# Fitting a minibinder to a type 11 methyltransferase

The surface this binder covers, on a type 11 methyltransferase from a Chloroflexota bacterium, includes a leucine-rich helix, an exposed strand and loops bearing aromatic side chains, with several arginines nearby. The 67-residue minibinder meets it with two helices and two strands. All structures and outcomes here reflect a computational prediction of the interface, and none comes from an experiment.

Target sequence: MASSDRLSFLLAFLRDRKAVGSITPSSAALSRAMGRRANIRHHANVAELGAGTGPVTRAILDQLPPTGRLWSFEINPDFVTRLRSRFVDPRLTIVPRSAETLADLAREVGIVGFDAVVSAIPFRMLGRDASTRLIGRVSEGMAPGAPFVAVQYSPFYLRPIVQDVFGNWDRSYFLWNIPPATIFRAEKR

Starting binder: MSRLMRNMLRLRKLIESGEASDEEVKKQVKKIKAELKKEDPDLEVILEPDPDEDGGLMFRVRPKSRD

Modelled complex:
């Protein structure tokens, strides 16, 4: 499709949204966009890394098929407690372990690897070497073809790391968040 | 806040105002695309709305395909 056709489609889409009053910045919208980038509607075994207080957890559960499973990694015990009290969904298991154990969990639950991984871990704060090591360990727990999707606010930081571990990447700039955010995506080959 | 992020915020404000012309929006989009392409000449920039989600408007940046 020519680029002018895509821009015309965008303008028609935005007029439609304005007519119904639906364009509003929110962390919920960013969380839903992350789920769409991970194709959650089409996956059976999903891992979430760094669940925190659960906004991405909510978005994944809203998109997850009835037969799907979500394994949400969170090491902070206060967040684990809050997540367990907030979510009463039989598809959700809160995993109070480091995300680096993803491959171990896949073995424990009898799957080849996770079909999709969605991360809100602040990789910039870990530093490059630790982030590369962690994402490499996560990759070991992923099934072939699985997307790795991560939110970042520093748009350039994750590019070399994701390229090193997965050999591919794309980056989406999401405008309807405060502030605008970036969503990285790569596929396990 | 980087120039890129300021320009993206300006685009959002144009759209939210409901009063910007199509030409104003197209101009701002071209400005953002030009800024994104400065990172690497081997990248392509695609603007894609997400028709299934509120506020799912995205500039996608990825390496150009090689055949």

Each candidate adds mutations to the best design so far, called the incumbent. Residues belong to the binder unless marked as the target's.

## The strand pairing and the helices beside it

What happens with I46V and M58V together? Ile46, in the first strand, has no steady target contact, while Met58, in the second, rests against target Ser172 and Phe174.

Result: Predicted binding is about the same, and the starting design stays. Val46 grazes target Arg6, and Val58 retains only target Ser172, suggesting that neither larger side chain is essential.

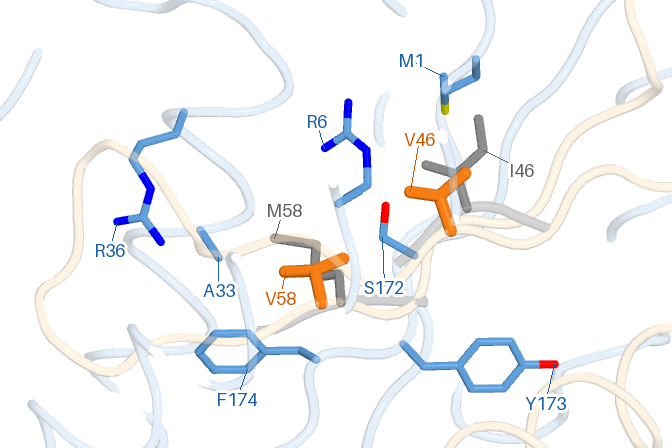
I46V and M58V near target Arg6, Ser172 and Phe174, with old side chains gray, new ones orange and target residues blue. Dashes in these pictures mark polar contacts in a single prediction; the text follows the consensus of the predictions, so the two can differ.

How does R60H fare? Arg60, in the second strand, forms a salt bridge with target Asp170 and lies close to target Arg37.

Result: The mutation is expected to enhance affinity, and this candidate becomes the incumbent. His60 lies against target Arg37 and hydrogen-bonds to target Ser172. Histidine is mostly uncharged, so relief from charge repulsion probably outweighs the lost salt bridge.

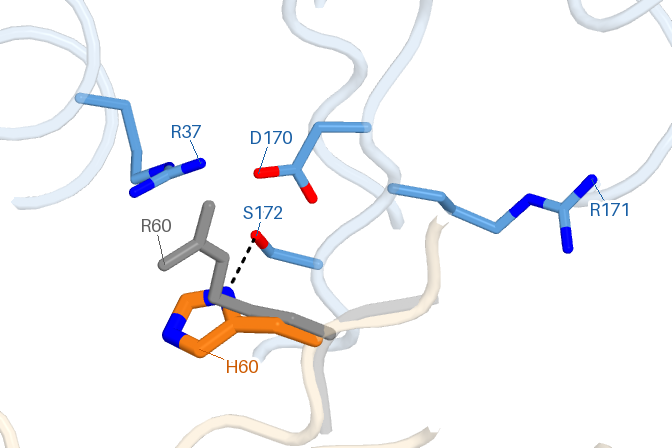
R60H beside target Arg37, Asp170 and Ser172.

What does M5I do in the first helix, where Met5 touches target Pro180?

Result: Affinity is expected to hold level, and the mutation is not kept. Ile5 touches the same proline, which apparently accepts either nonpolar partner.

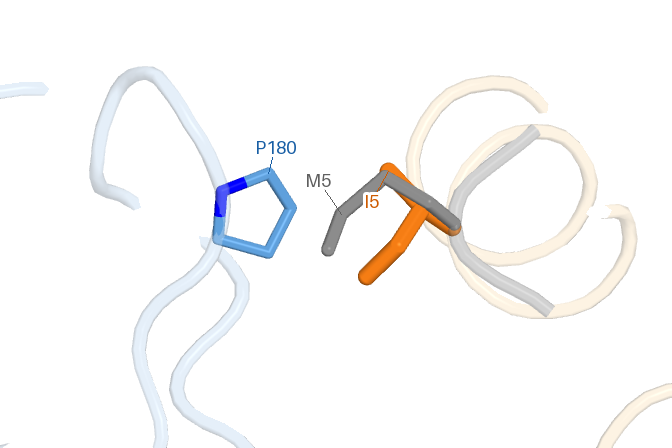
M5I next to target Pro180.

What follows from V29A with L36V? In the second helix, Val29 contacts target Leu7 and Leu36 contacts target Tyr173.

Result: This candidate is expected to be a weaker binder and is set aside. Ala29 hardly reaches the leucine, and Val36 has no steady contact. Thinner hydrophobic packing is the likely cost, though the two mutations cannot be separated.

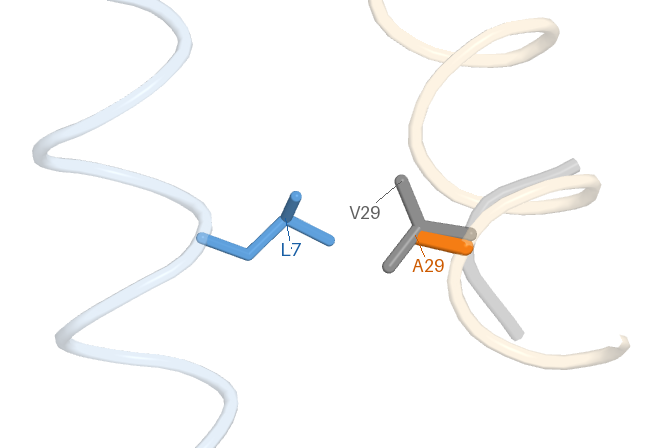
V29A facing target Leu7.

How do M8L and M58V work together? Met8, in the first helix, lies against target Tyr173 and Leu175, and Met58 now spans target Ser172, Tyr173 and Phe174.

Result: The pair is predicted to improve binding, and both are carried forward. Leu8 keeps the same partners, Val58 touches target Phe174, and Leu4 gains target Phe156. Leucine suits helices, valine suits strands, and both are less flexible than methionine, so either may steady the interface.

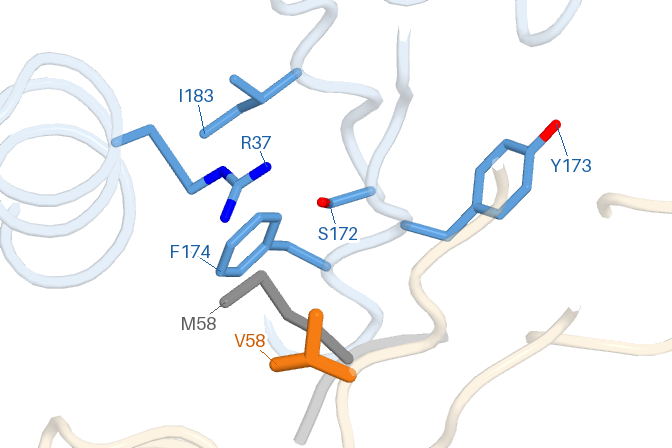
M58V alongside target Ser172, Tyr173 and Phe174.

What about R12G with F59V? Arg12, in the first helix, hydrogen-bonds to the backbone of target Leu175 and Asn177 and leans on target Leu175 and Trp176. Phe59, in the second strand, meets target Tyr173 through packing and a backbone hydrogen bond.

Result: These mutations are expected to reduce affinity, so the incumbent stands. Val59 preserves both interactions with the tyrosine, but Gly12 only brushes the target loop. Glycine has no side chain to offer and may also loosen the helix.

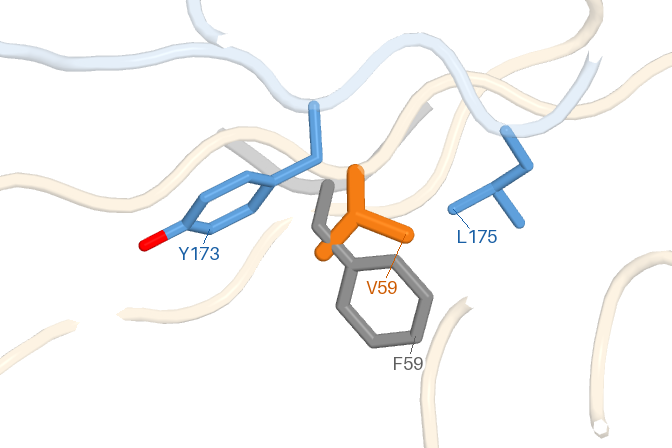
F59V near target Tyr173 and Leu175.

## The binder's loop and helices around the target's tryptophan

What comes of V29E and D54E? Val29 touches target Leu7, while Asp54, in the loop between the strands, has a backbone hydrogen bond with target Thr24 and a salt bridge with target Arg32.

Result: Binding is predicted to be greatly impaired, and neither is kept. The binder shifts on the target, with Glu29 making no steady contact and Glu54 just grazing target Trp176. A charge probably suits the leucine poorly, and the longer side chain at 54 may disturb the loop.

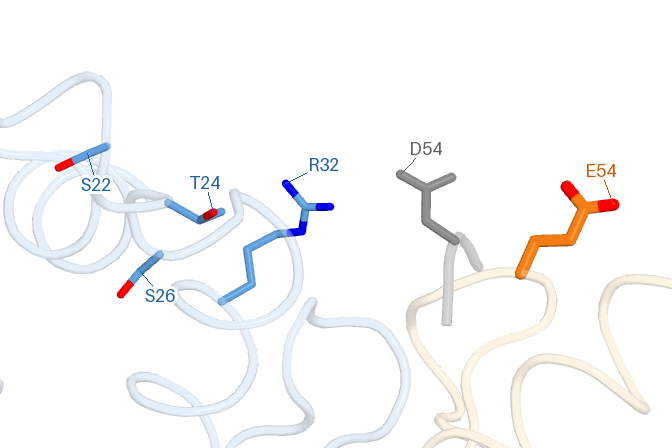
D54E among target Ser22, Thr24 and Arg32.

How does the interface respond to R12K and L57F? Arg12 holds the target loop from Leu175 to Asn177, and Leu57, in the second strand, sits against target Leu10 and Leu14.

Result: A much weaker binder is expected, and the incumbent remains. Lys12 still lies along the loop but hydrogen-bonds to the backbone of target Ile23 instead. Phe57 loses target Leu14 and gains a backbone bond with target Leu175. Lysine may be unable to reproduce arginine's hydrogen bonds, or the ring may fit poorly.

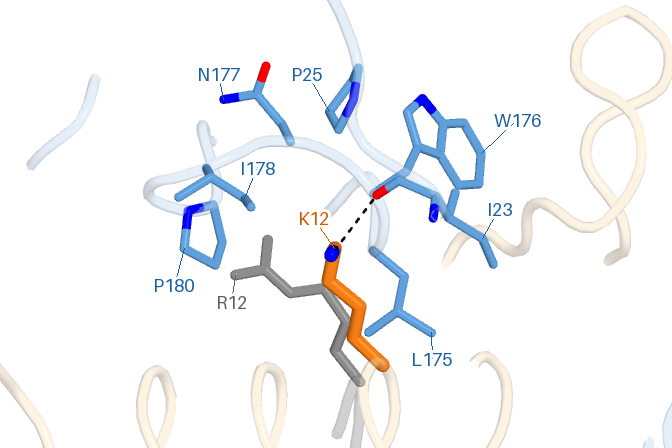
R12K with target Ile23, Leu175, Trp176 and Asn177.

What do E16A, E39K and D50Q do together? Glu16, in the first helix, hydrogen-bonds with target Lys18 and Trp176. Glu39, in the second, touches target Phe156 and pairs with target Arg159 and Arg171. Loop residue Asp50 pairs with target Arg36 and contacts target Arg17 and Phe174.

Result: The trio is expected to reduce affinity sharply and is dropped. Ala16 and Lys39 keep only their contacts with the aromatic residues, and Gln50 trades its salt bridge for a hydrogen bond. Removing three acids and adding a lysine likely suits this arginine-rich surface badly.

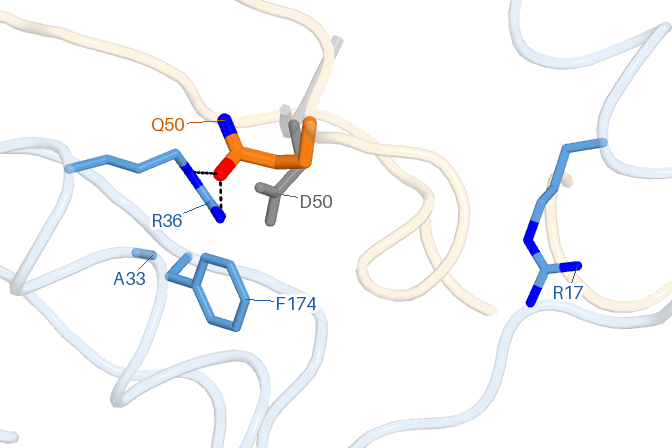
D50Q near target Arg17, Arg36 and Phe174.

What is the effect of G56A? Gly56, in the loop, lightly touches target Leu14, Arg17, Ile23 and Trp176.

Result: One added methyl group is predicted to impair binding severely, so glycine stays. Ala56 presses on target Trp176, while Glu16 loses its hydrogen bonds and Asp50 loses its bond to target Arg17. The spot may be too tight for a side chain, or may need a backbone shape that favors glycine.

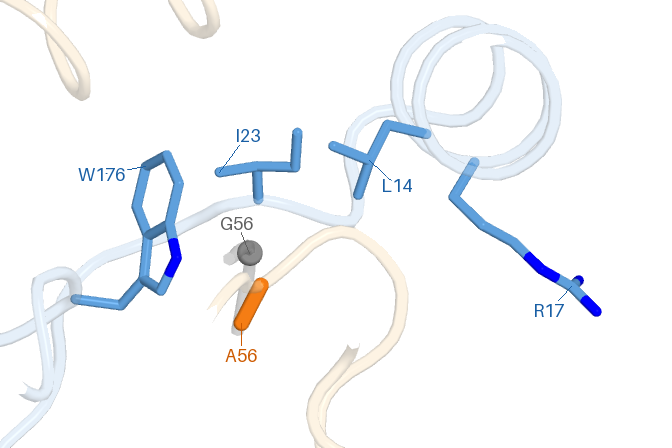
G56A amid target Leu14, Arg17, Ile23 and Trp176.

How do L11I and V29T fare? Leu11, in the first helix, contacts target Leu175, and Val29 contacts target Leu7.

Result: This candidate is expected to be a far weaker binder and is discarded. The binder moves, Ile11 scarcely reaches its partner, Thr29 has no steady contact, and Asp22 loses its salt bridge with target Arg15. Both mutations preserve size, so branching at 11 or polarity at 29 may be responsible.

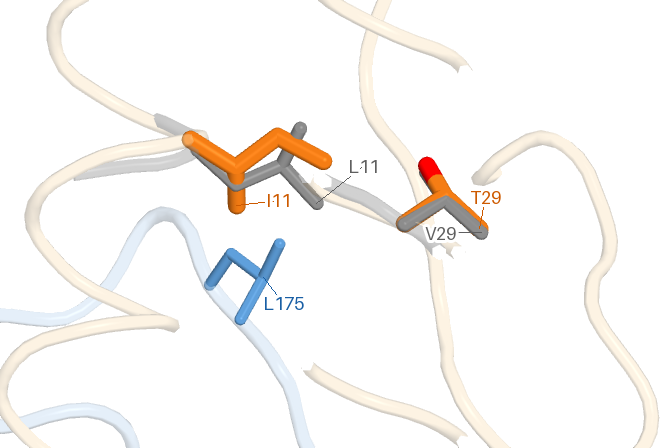
L11I and V29T with target Leu175, the old binder overlaid on the new pose.

## The strands and the surrounding rim

What happens when F59V accompanies H60R? Phe59 lies against target Tyr173, and His60 hydrogen-bonds to target Ser172.

Result: Predicted affinity falls steeply, and the incumbent holds. Val59 retains the tyrosine and adds target Leu175. Arg60 regains the salt bridge with target Asp170 but again sits near target Arg37, making repulsion a plausible cause.

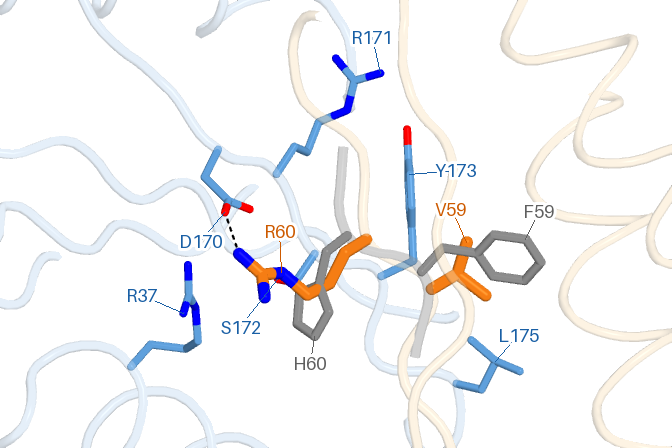
F59V and H60R opposite target Arg37, Asp170, Ser172 and Tyr173.

And F59V alone, replacing the ring that rests on target Tyr173?

Result: No appreciable change in binding is predicted, and Phe59 stays. Val59 maintains the packing and the backbone bond. This suggests that R12G and H60R drove the losses when each was paired with it.

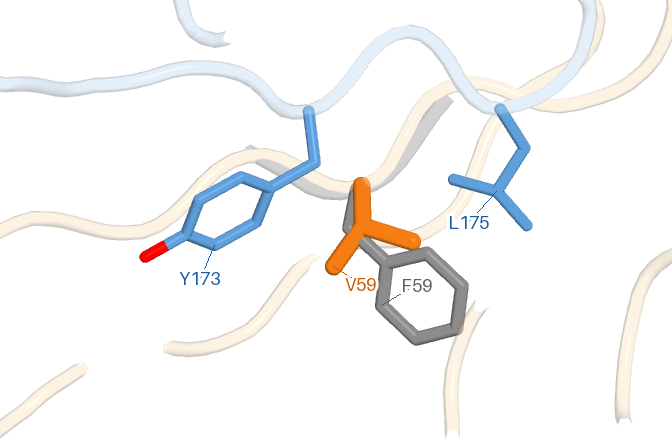
F59V beside target Tyr173 and Leu175.

What does E48D do in the first strand, where Glu48 skims target Arg6 and Leu10?

Result: It is expected to reduce affinity greatly and is not adopted. Asp48 gains a salt bridge with target Arg6, but hydrogen bonds from Glu16 to target Trp176 and from Asp50 to target Arg17 disappear. The local contacts do not explain so large a loss.

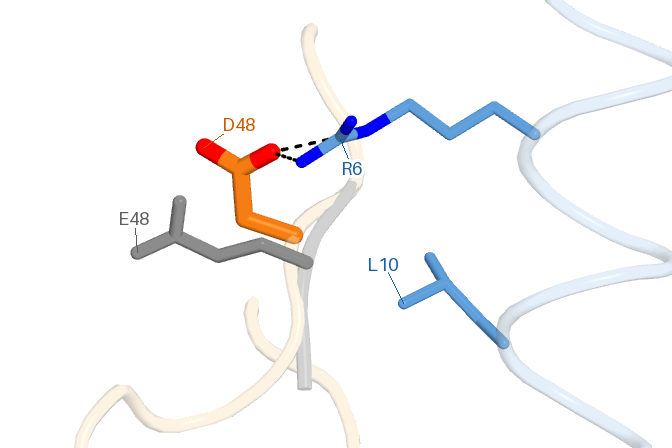
E48D next to target Arg6 and Leu10.

How about M5L with E53L? Met5 now touches target Pro155 and Pro180, and loop residue Glu53 has a backbone hydrogen bond with target Ser22.

Result: The pair is predicted to impair binding and is left behind. Leu5 keeps only target Pro155, and Leu53 turns to target Phe13. Asp50 and Asp52 lose their bonds to target Arg17, so a rearranged loop may contribute.

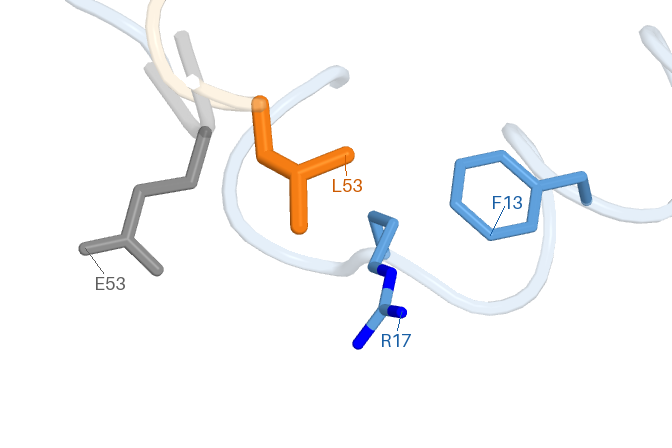
E53L near target Phe13 and Arg17.

What follows from P63E at the end of the second strand, where Pro63 rests on target Trp169?

Result: The candidate is expected to bind about as well as the incumbent, which stays. Glu63 touches the same tryptophan, so that contact seems not to require proline.

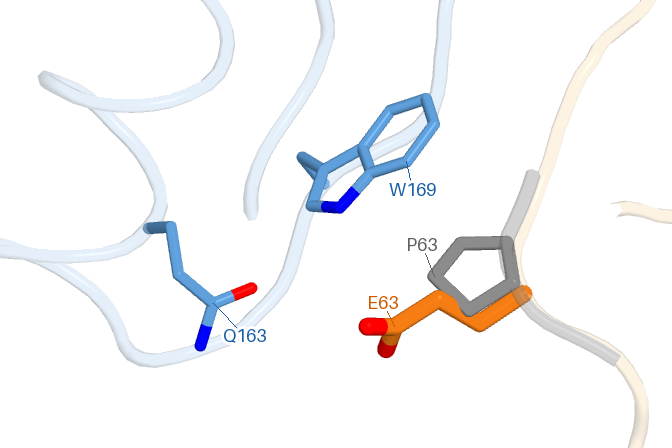
P63E beside target Gln163 and Trp169.

What do L36V, P49L and F59V do in combination? Leu36 and Phe59 both contact target Tyr173, while Pro49, in the first strand, touches target Leu10 and Phe13.

Result: This candidate is expected to be a stronger binder, and all three mutations enter the incumbent. Leu49 keeps proline's partners and adds target Leu14 and Arg17. Val36 loses the tyrosine, and Val59 retains it. Fuller coverage of the target helix is a plausible reason, although P49L is not tested alone.

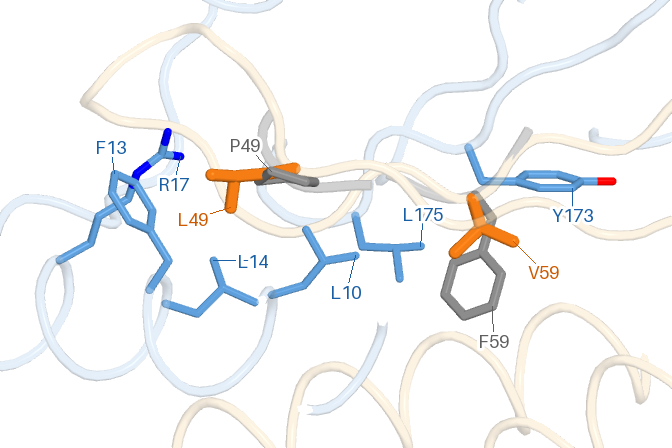
P49L and F59V with target Leu10, Phe13, Leu14, Arg17 and Tyr173.

How do L9M and E39K fare? Leu9, in the first helix, touches target Pro180, and Glu39 contacts target Phe156 while pairing with target Arg159 and Arg171.

Result: They are predicted to impair binding heavily, and neither is kept. Met9 still meets the proline, but Lys39 loses both salt bridges and only grazes the phenylalanine. A positive charge facing two arginines is the likely problem, consistent with the earlier candidate carrying E39K.

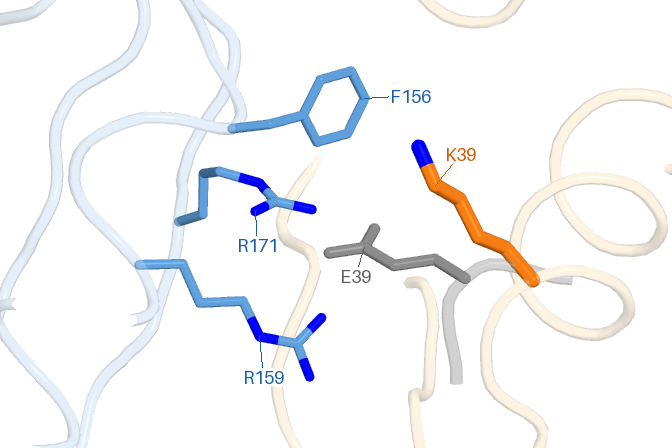
E39K facing target Phe156, Arg159 and Arg171.

## The whole interface

The best design carries M8L, L36V, P49L, M58V, F59V and R60H. It is expected to be a far stronger binder than the starting design, and its interface is predicted with confidence.

Final binder: MSRLMRNLLRLRKLIESGEASDEEVKKQVKKIKAEVKKEDPDLEVILELDPDEDGGLVVHVRPKSRD

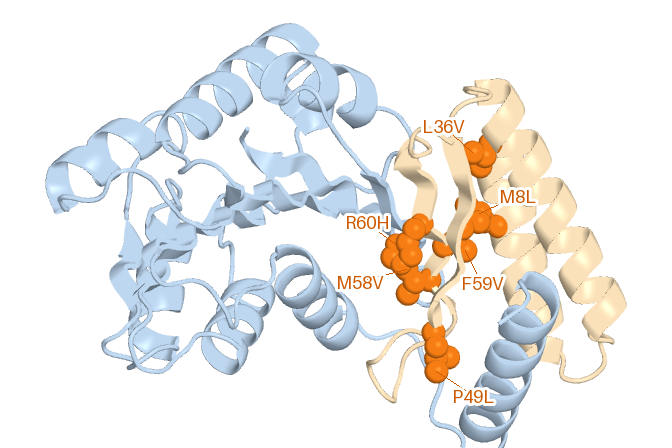
The final complex, with the target pale blue, the binder pale orange and side chains that differ from the start as orange spheres.

The predictions favor a binder whose second strand pairs with the target's, through backbone bonds from positions 59 and 61 to target Tyr173 and Arg171. Valine suffices at 58 and 59. At 60, beside target Arg37, histidine is preferred to arginine, the one gain traced to a single mutation.

Around that strand, they favor nonpolar side chains: Leu8 against target Tyr173 and Leu175, and Val29, Leu49 and Leu57 against the target's leucine-rich helix. The preferred polar groups are Arg12 and Glu16 at the loop bearing target Trp176, and acids facing arginines, notably Glu39 at target Arg159 and Arg171 and Asp50 at target Arg36. Many of these preferences are inferred from combined mutations. Isoleucine at 5 and glutamate at 63 are tolerated.

The predictions argue against adding a side chain at Gly56 or shortening Glu48 and, less directly, against replacing Arg12, placing a positive charge at 39, or making position 29 smaller or polar. They also caution against judging a mutation by one new salt bridge, since Asp48 and Arg60 each form one in designs expected to bind more weakly.